Mutations in a minibinder against a gene transfer agent family protein

An arginine on one helix of the target, a gene transfer agent family protein from Paracoccaceae, is ringed by aromatic and polar groups of the starting 77-residue minibinder. All structures and effects described here come from prediction, with nothing measured in the laboratory.

Target sequence: MAHGDIAITLAGRGYALRPTFGAAREIERRTDFALAELCQVHRAGRLKYEEAATIIWAGAEAAGERFNVDDVAEAVFMVRITDPALREAIGLFLLALLWSPETARKKWLEETGAADPTG

Starting binder sequence: QLRDSNPRYATVEGALERVDELIDKARRSAEEGGDPEEDYEDLLFDVELIGFLVFFKAGPDASVEFDRRAEARLRAL

Predicted structure:
């Protein structure tokens, strides 16, 4: 897992999500939402399973992992869209895409006093 | 899972206190010769981050309420 990737385990399978322009472009193209809109949809609890799966899949593809998006969707379904770890990973990944991984990590640490979430 | 257990972000009220602190910081920066447009953009970024923290700790209903009240504060600037 490269420095700056967000890690998530879904249904016993590990995913590394790399915040790249390619991932951002693919997410916007497939969902037909801007990333900022997806942030709002997600934080309102309205993110759909297919959107969540697309986000995870695109991040994993950017990290060099080859997953079938339908397998990702099944994994998201298995843990439920409301799973706290899933909510957090998607949120952190979308933030990293919007502001850059370095900026997002820096601001995160400033507001929380927490350890680096890329752990 | 967030490692941080800061209870401030587990309520809309605690999160809004932090927004008020950030607004005061931006005002002080402007008085010290800072760029007000840059300060406002930094404030928007920080408020979005706080909104995610509320979402992680308190869920979507709290996150939406936080957004409404934070937007009202930002609009008053």
């Amino acid at each position: 897992m490269a420095h700056g990737d967000i890690a998530i385990t879904l249904a016993g399978r590990g995913y590394a999500l790399r915040p790249t322009f390619g991932a951002a472009r693919e997410i916007e193209r497939r969902t037909d939402f801007a990333l900022a809109e997806l942030c709002q949809v997600h934080r309102a609890g309205r993110l759909k399973y297919e959107e969540a799966a697309t986000i995870i899949w695109a991040g994993a593809e950017a990290a060099g992992e080859r997953f079938n998006v339908d397998d990702v969707a099944e994994a998201v379904f298995m843990v439920r869209i409301t799973d706290p770890a899933l909510r957090e990973a998607i949120g952190l990944f979308l933030l990293a895409l919007l502001w850059s991984p370095e900026t997002a990590r820096k601001k995160w640490l400033e507001e929380t006093g927490a350890a680096d979430p890329t752990g | 899972q967030l490692r941080d257990s800061n209870p401030r972000y587990a309520t809309v009220e605690g999160a809004l206190e932090r927004v008020d602190e950030l607004i005061d910081k931006a005002r002080r920066s402007a008085e010290e010769g800072g760029d007000p447009e840059e300060d406002y953009e930094d404030l928007l970024f920080d408020v979005e981050l706080i909104g995610f923290l509320v979402f992680f700790k308190a869920g979507p209903d709290a996150s939406v309420e936080f957004d409404r009240r934070a937007e009202a504060r930002l609009r008053a600037l």

The arginine is target R43. Beside it lies a largely nonpolar surface formed by target C39, G91, L92, L95 and W108, with the charged K107, E110 and E111 along one edge. The binder lays its second helix across this site. Mutations always refer to the binder, and each variant is built on and compared with the reference, the best design up to that point.

(1) F56V changes a phenylalanine in binder helix 2 that rests against target R87, E88, G91, L92 and W108. Next to the reference, the variant is predicted to bind the target less well. Valine still touches R87 and E88 but no longer reaches the other residues, and new contacts from binder D46 and F52 do not compensate. The smaller side chain probably leaves nonpolar surface uncovered. F56 is kept.

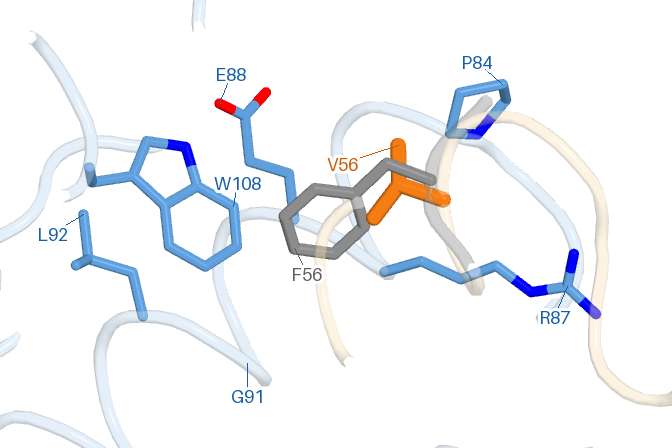
F56V, with the old side chain in gray, the new one in orange, and target P84, R87, E88, G91, L92 and W108 in blue. Throughout, dashed lines are the polar contacts of just the one model drawn; only those that persist from model to model count as bonds in the text.

(2) L2F+D46Y+L49V alters the N-terminal loop and helix 2. Binder L2 contacts target E88 and W108, D46 forms a salt bridge with target K107 close to the like-charged E111, and L49 lies against target K107, W108 and E111. The binder with these mutations is expected to match the reference. F2 makes no lasting contact, and V49 loses K107, while Y46 leans on K107 and hydrogen-bonds to target E110. Gains and losses may cancel, and none of the mutations is adopted.

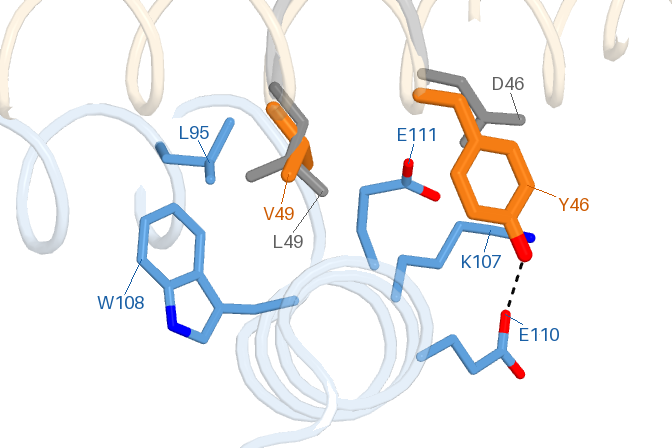
L49V and D46Y with target L95, K107, W108, E110 and E111.

(3) Y9F removes the hydroxyl from a loop tyrosine that hydrogen-bonds to target E111. In this model, the mutation appears to leave the binder no better or worse at binding. Phenylalanine only grazes E111, so the hydrogen bond seems to contribute little, perhaps because water can replace it. Y9 stays.

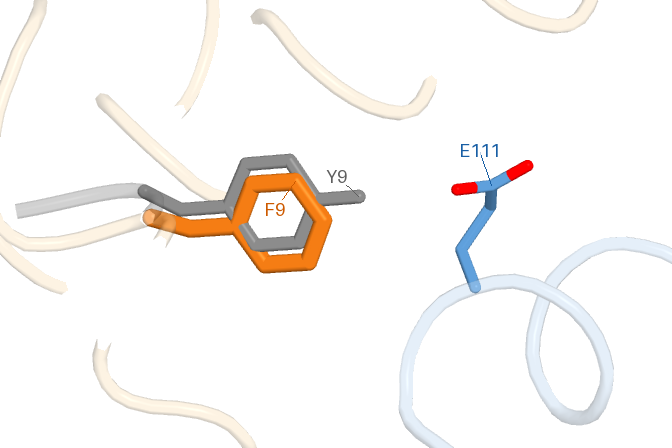
Y9F beside target E111.

(4) D46A+F52S+F55E falls entirely within helix 2. D46 pairs with target K107, F52 covers target C39, R43, G91 and L95, and F55 sits against target H42, R43 and R87. Compared with the reference, predicted binding is far weaker, and no reliable complex emerges. Losing two central aromatic rings is a plausible cause, although the three mutations cannot be separated. The variant is discarded.

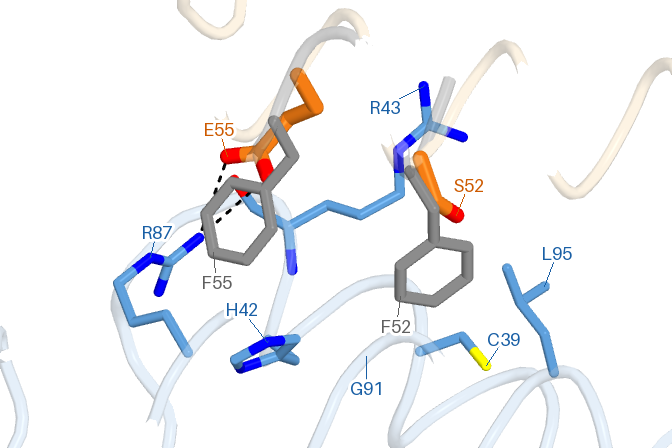
F52S and F55E with target C39, H42, R43, R87, G91 and L95.

(5) D46S replaces only the helix 2 aspartate, which lies between an attractive partner, target K107, and a repulsive neighbor, target E111. The binder with D46S is predicted to outbind the reference. Serine hydrogen-bonds to K107, so it likely preserves a polar link to the lysine while avoiding the cost of a negative charge near E111. This variant becomes the reference.

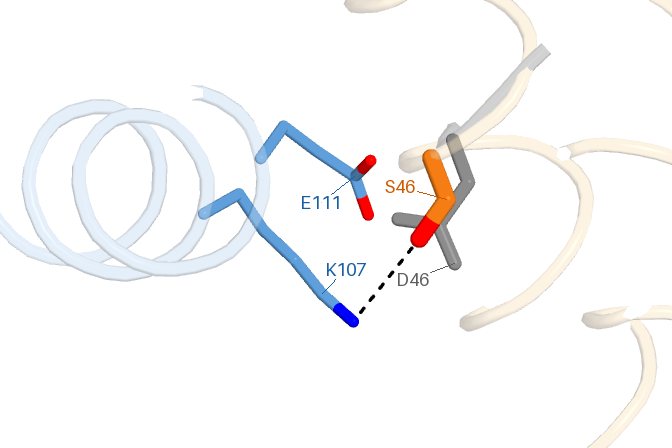
D46S with target K107 and E111.

(6) R3L+G51S+F55I changes a loop arginine that brushes target P84, a helix 2 glycine whose backbone hydrogen-bonds to target R43, and the ring lying against target H42, R43 and R87. In the model, these mutations leave the binder much worse at binding, with no dependable placement on the target. Isoleucine may be a poor substitute for a flat ring against arginines, or serine may crowd the approach of R43. The reference is unchanged.

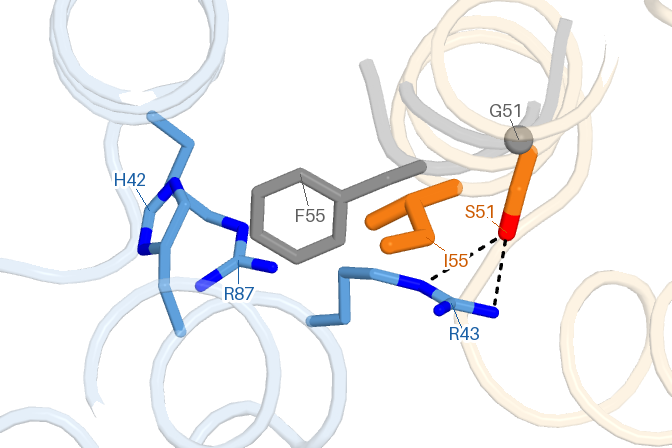
F55I and G51S with target H42, R43 and R87.

(7) R3M+L49G+F55H revisits binder R3, near target P84, and F55, against target H42, R43 and R87. It also changes L49, which contacts target K107, W108 and E111. Next to the reference, the variant is expected to bind far more weakly, and its position on the target is uncertain. Glycine removes a nonpolar side chain and tends to destabilize helices, while histidine is smaller and more polar than phenylalanine. Either could be responsible, and nothing is carried forward.

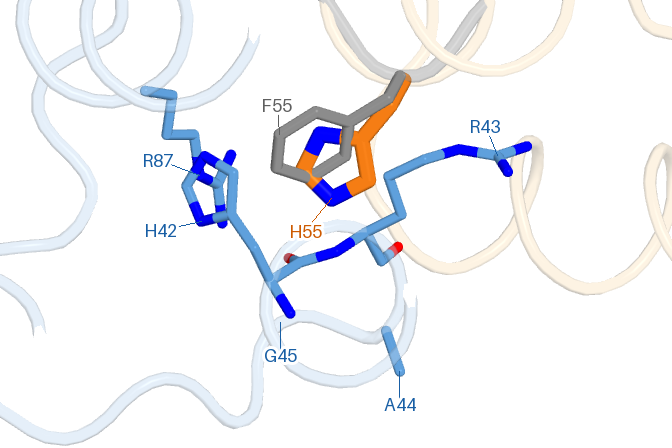
F55H, with the variant laid onto the earlier design's pose, beside target H42, R43, A44, G45 and R87.

(8) F52D changes the helix 2 ring that contacts target C39, R43 and G91 in the reference. The binder with F52D is computed to underperform the reference by a wide margin, and no trustworthy complex is obtained. This single mutation shows that the position matters in its own right. Although R43 is nearby, a short carboxylate probably cannot replace the ring's packing and is costly to bury. F52 is retained.

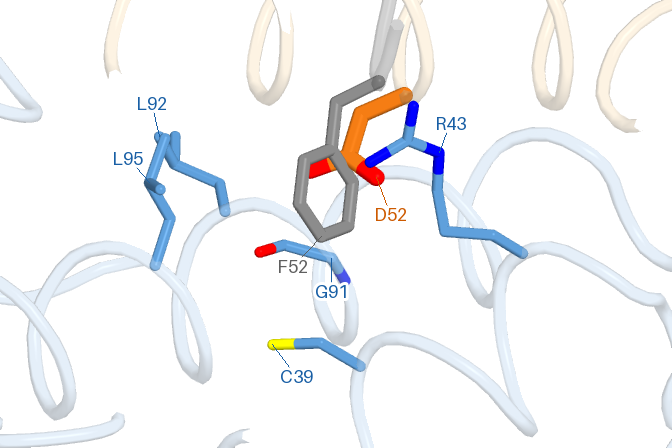
F52D with target C39, R43, G91, L92 and L95.

(9) R18K+G51P alters a helix 1 arginine that lies against target E111 and forms a salt bridge with it, together with the glycine whose backbone binds target R43. In this model, the pair appears to weaken binding. K18 hardly reaches E111, and P51 touches R43 without the hydrogen bond. Binder L2 gains target T112, but Y9 and I50 lose packing against E111, and S46 loses its bond to target K107. Shorter reach at position 18 and helix distortion by proline are both possible causes. Neither mutation is kept.

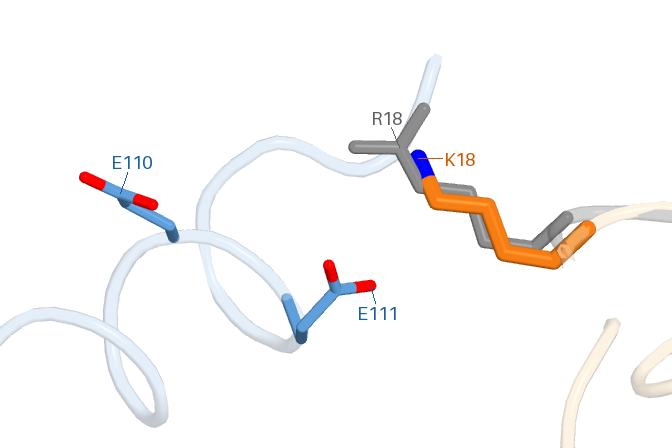
R18K with target E110 and E111.

(10) R3A+K25R changes the loop arginine that skims target P84 and a helix 1 lysine with no persistent target contact. Relative to the reference, the variant is predicted to bind better. A3 makes no regular contact, whereas R25 forms a salt bridge with target E110 despite approaching the positive K107. Binder D42 also gains a backbone hydrogen bond with K107. The new salt bridge is a plausible source of the gain, though R3A may contribute. Both mutations enter the reference.

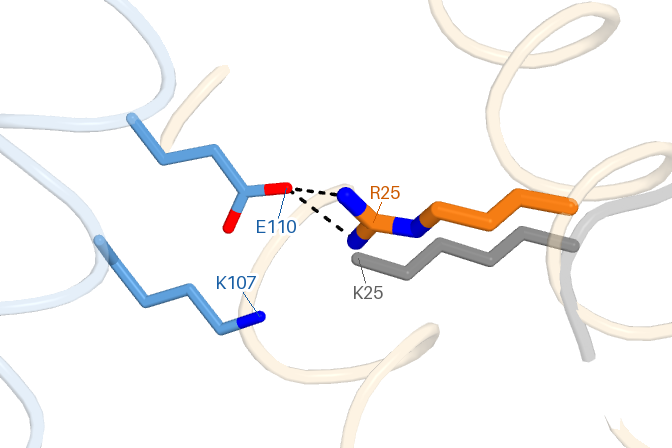
K25R with target K107 and E110.

(11) I50V+K57N modifies helix 2, where I50 rests on target E111 and K57 has no stable partner on the target. The binder with this pair is expected to underperform the reference. V50 makes only marginal contact with E111, N57 remains unengaged, and the backbone bond between binder D42 and target K107 disappears. A looser fit along this edge may explain the result. The reference stands.

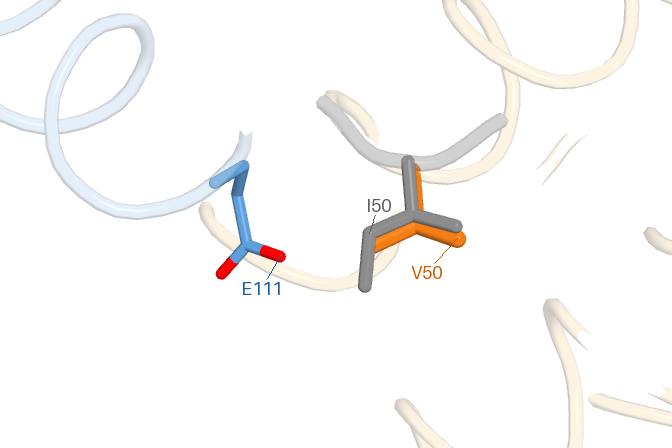
I50V beside target E111.

(12) L22Q+L53M replaces a helix 1 leucine that lightly touches target E110 and E111 and a helix 2 leucine that lies against target W108 and T112. In the model, the binder appears worse at binding with these mutations. M53 keeps the same partners, and Q22 only grazes target K107 and E111. Elsewhere, binder F45 and E48 gain contacts while D42, L49 and P60 lose some. These scattered changes offer no clear explanation, and both leucines stay.

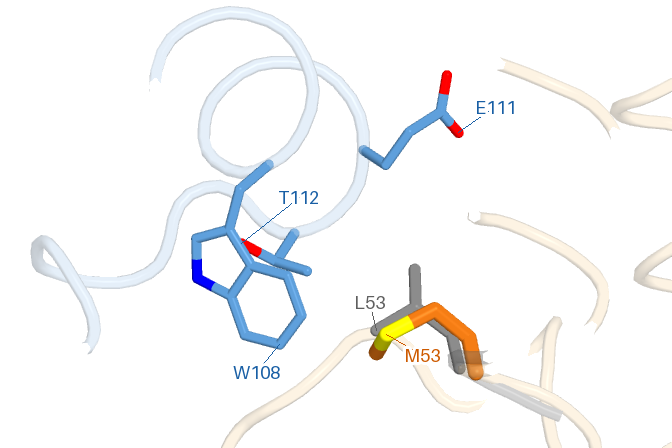
L53M with target W108, E111 and T112.

(13) S46A removes the helix 2 hydroxyl that hydrogen-bonds to target K107. Next to the reference, the variant has weaker predicted binding. Alanine makes no lasting contact with the target. Because both residues are small and uncharged, the comparison suggests that the hydrogen bond itself is useful. S46 is kept.

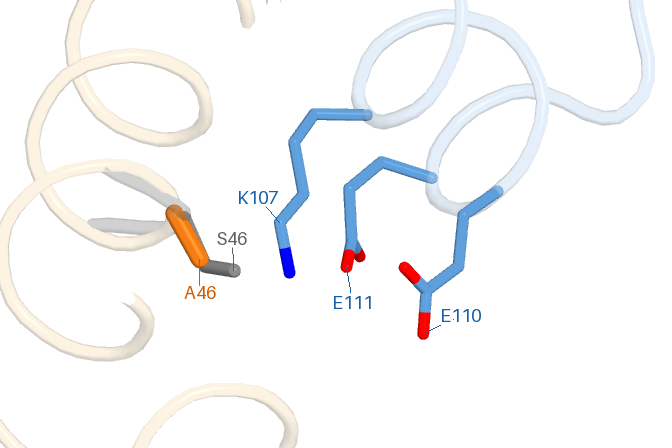
S46A with target K107, E110 and E111.

(14) D4S+I50V+K57N combines a change at loop residue D4, which has no regular target contact, with the mutations of variant 11 at I50, against target E111, and at the unengaged K57. The binder with all three is predicted to outbind the reference. S4 hydrogen-bonds to target E88 through both backbone and side chain, and touches target W108. Binder A3 adds a backbone bond to E88, and L2 moves from W108 toward target P84 and A85. V50 rests on E111 and N57 stays free, while binder Y9 and R18 each lose a contact.

Variant 11 has the same reference and lacks only D4S, so the gain can be assigned to that mutation in this background. Removing a negative charge probably lets the loop settle against E88. All three mutations are carried forward.

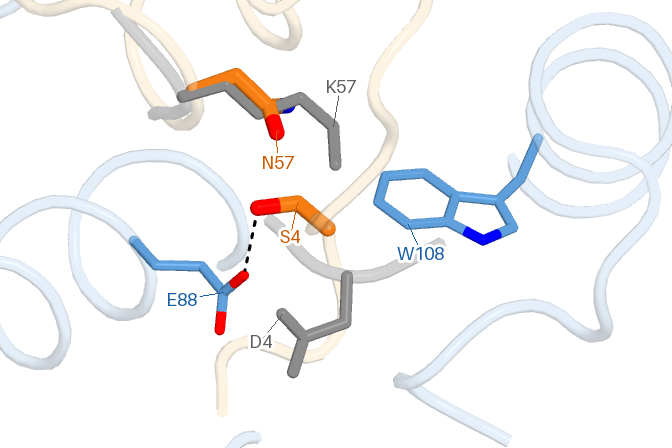
D4S and K57N, with the old binder laid onto the new pose, and target E88 and W108.

(15) S46D restores aspartate in place of the helix 2 serine that bonds to target K107. In this model, the mutation leaves the binder far worse at binding. D46 regains its salt bridge with K107 but lies close to both target E110 and E111. Binder R18 and E48 gain salt bridges, whereas D42 loses its own with K107, and A3 loses its bond to target E88. As variant 5 also suggests, repulsion at this position seems to outweigh pairing with the lysine. The serine remains.

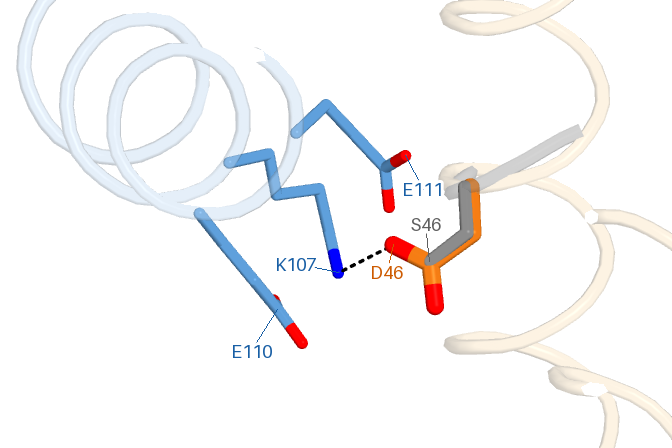
S46D with target K107, E110 and E111.

(16) Y9K+R18H+D42E changes three polar contacts. Loop residue Y9 hydrogen-bonds to the backbone and side chain of target E111, R18 in helix 1 forms a salt bridge with E111, and D42 in helix 2 pairs with target K107. Compared with the reference, the variant is expected to bind much less well. Yet K9 forms a salt bridge with E111, H18 hydrogen-bonds to it, and E42 still pairs with K107. Binder L2 shifts from target P84, A85 and E88 to W108. That shift and the loss of the arginine may contribute, but the contacts do not account for so large an effect. The variant is set aside.

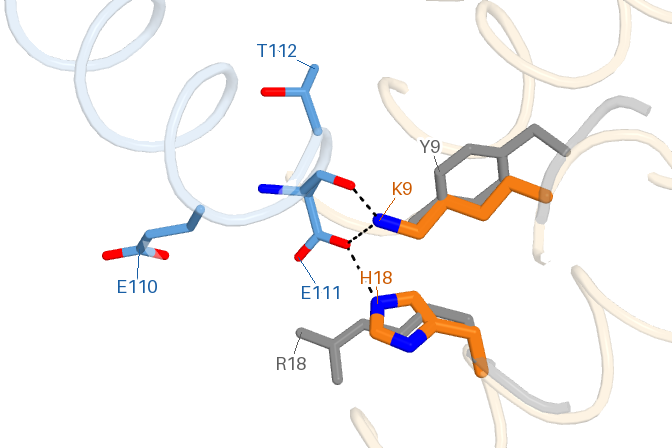
Y9K and R18H with target E110, E111 and T112.

(17) L2T+L22K+F45Y alters loop residue L2, against target P84, A85 and E88; helix 1 residue L22, in faint contact with target E111; and helix 2 residue F45, against target W99 and T103. The binder with these mutations is predicted to match the reference. T2 loses A85 but hydrogen-bonds to E88, and Y45 adds a contact with target K107. K22 forms salt bridges with target E110 and E111 while lying near the like-charged K107, and binder R25 loses its bridge to E110. The new lysine may simply take over the role of R25. The reference is retained.

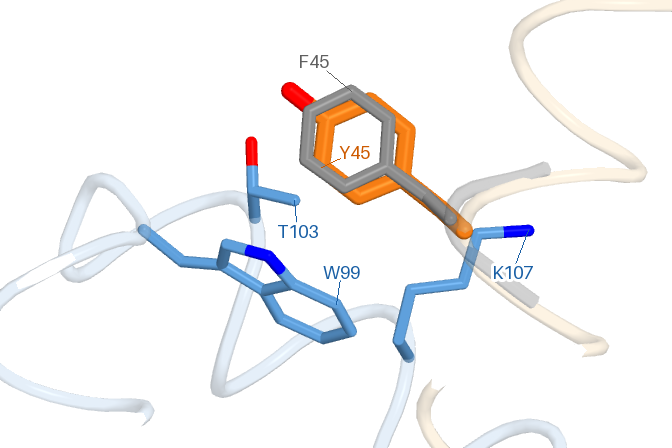
F45Y with target W99, T103 and K107.

The best design overall is variant 14, which carries R3A+D4S+K25R+D46S+I50V+K57N. It is predicted to bind far better than the starting binder, and its interface is modelled with confidence.

Final binder sequence: QLASSNPRYATVEGALERVDELIDRARRSAEEGGDPEEDYEDLLFSVELVGFLVFFNAGPDASVEFDRRAEARLRAL

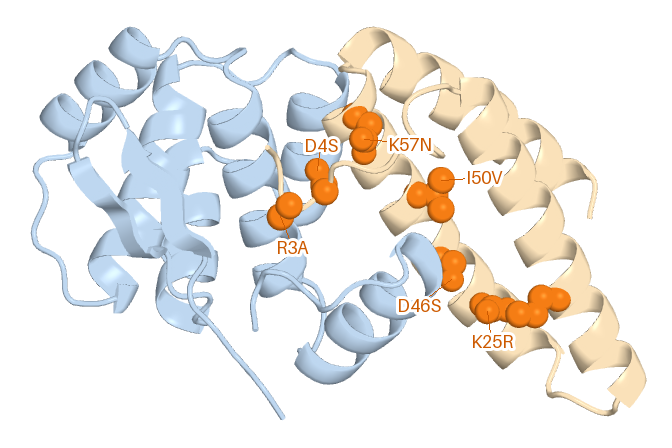
The whole final complex, with the target in pale blue, the binder in pale orange, and side chains that differ from the start as orange spheres.

The predictions favor large nonpolar side chains along binder helix 2. F52 covers target C39, R43, G91 and L95, and F56 reaches target G91 and L92; aspartate at the first position or valine at the second weakens predicted binding. F55, against target H42, R43 and R87, also seems best left as phenylalanine, although it is only ever replaced alongside other residues. Binder L49 and L53 cover target W108. The backbone of G51 and the helix 3 residues S63 and D67 supply polar partners for target R43, though the latter two are untested.

At the edges of the site, the predictions favor small, neutral hydrogen-bonding side chains: serine at binder position 46 for target K107 and at position 4 for target E88. Arginines at binder positions 18 and 25 complement target E111 and E110, with support only from combined mutations. The changes to avoid are shrinking or charging the central rings and placing an acid at position 4 or 46, near the target's glutamates, even where it can form a salt bridge.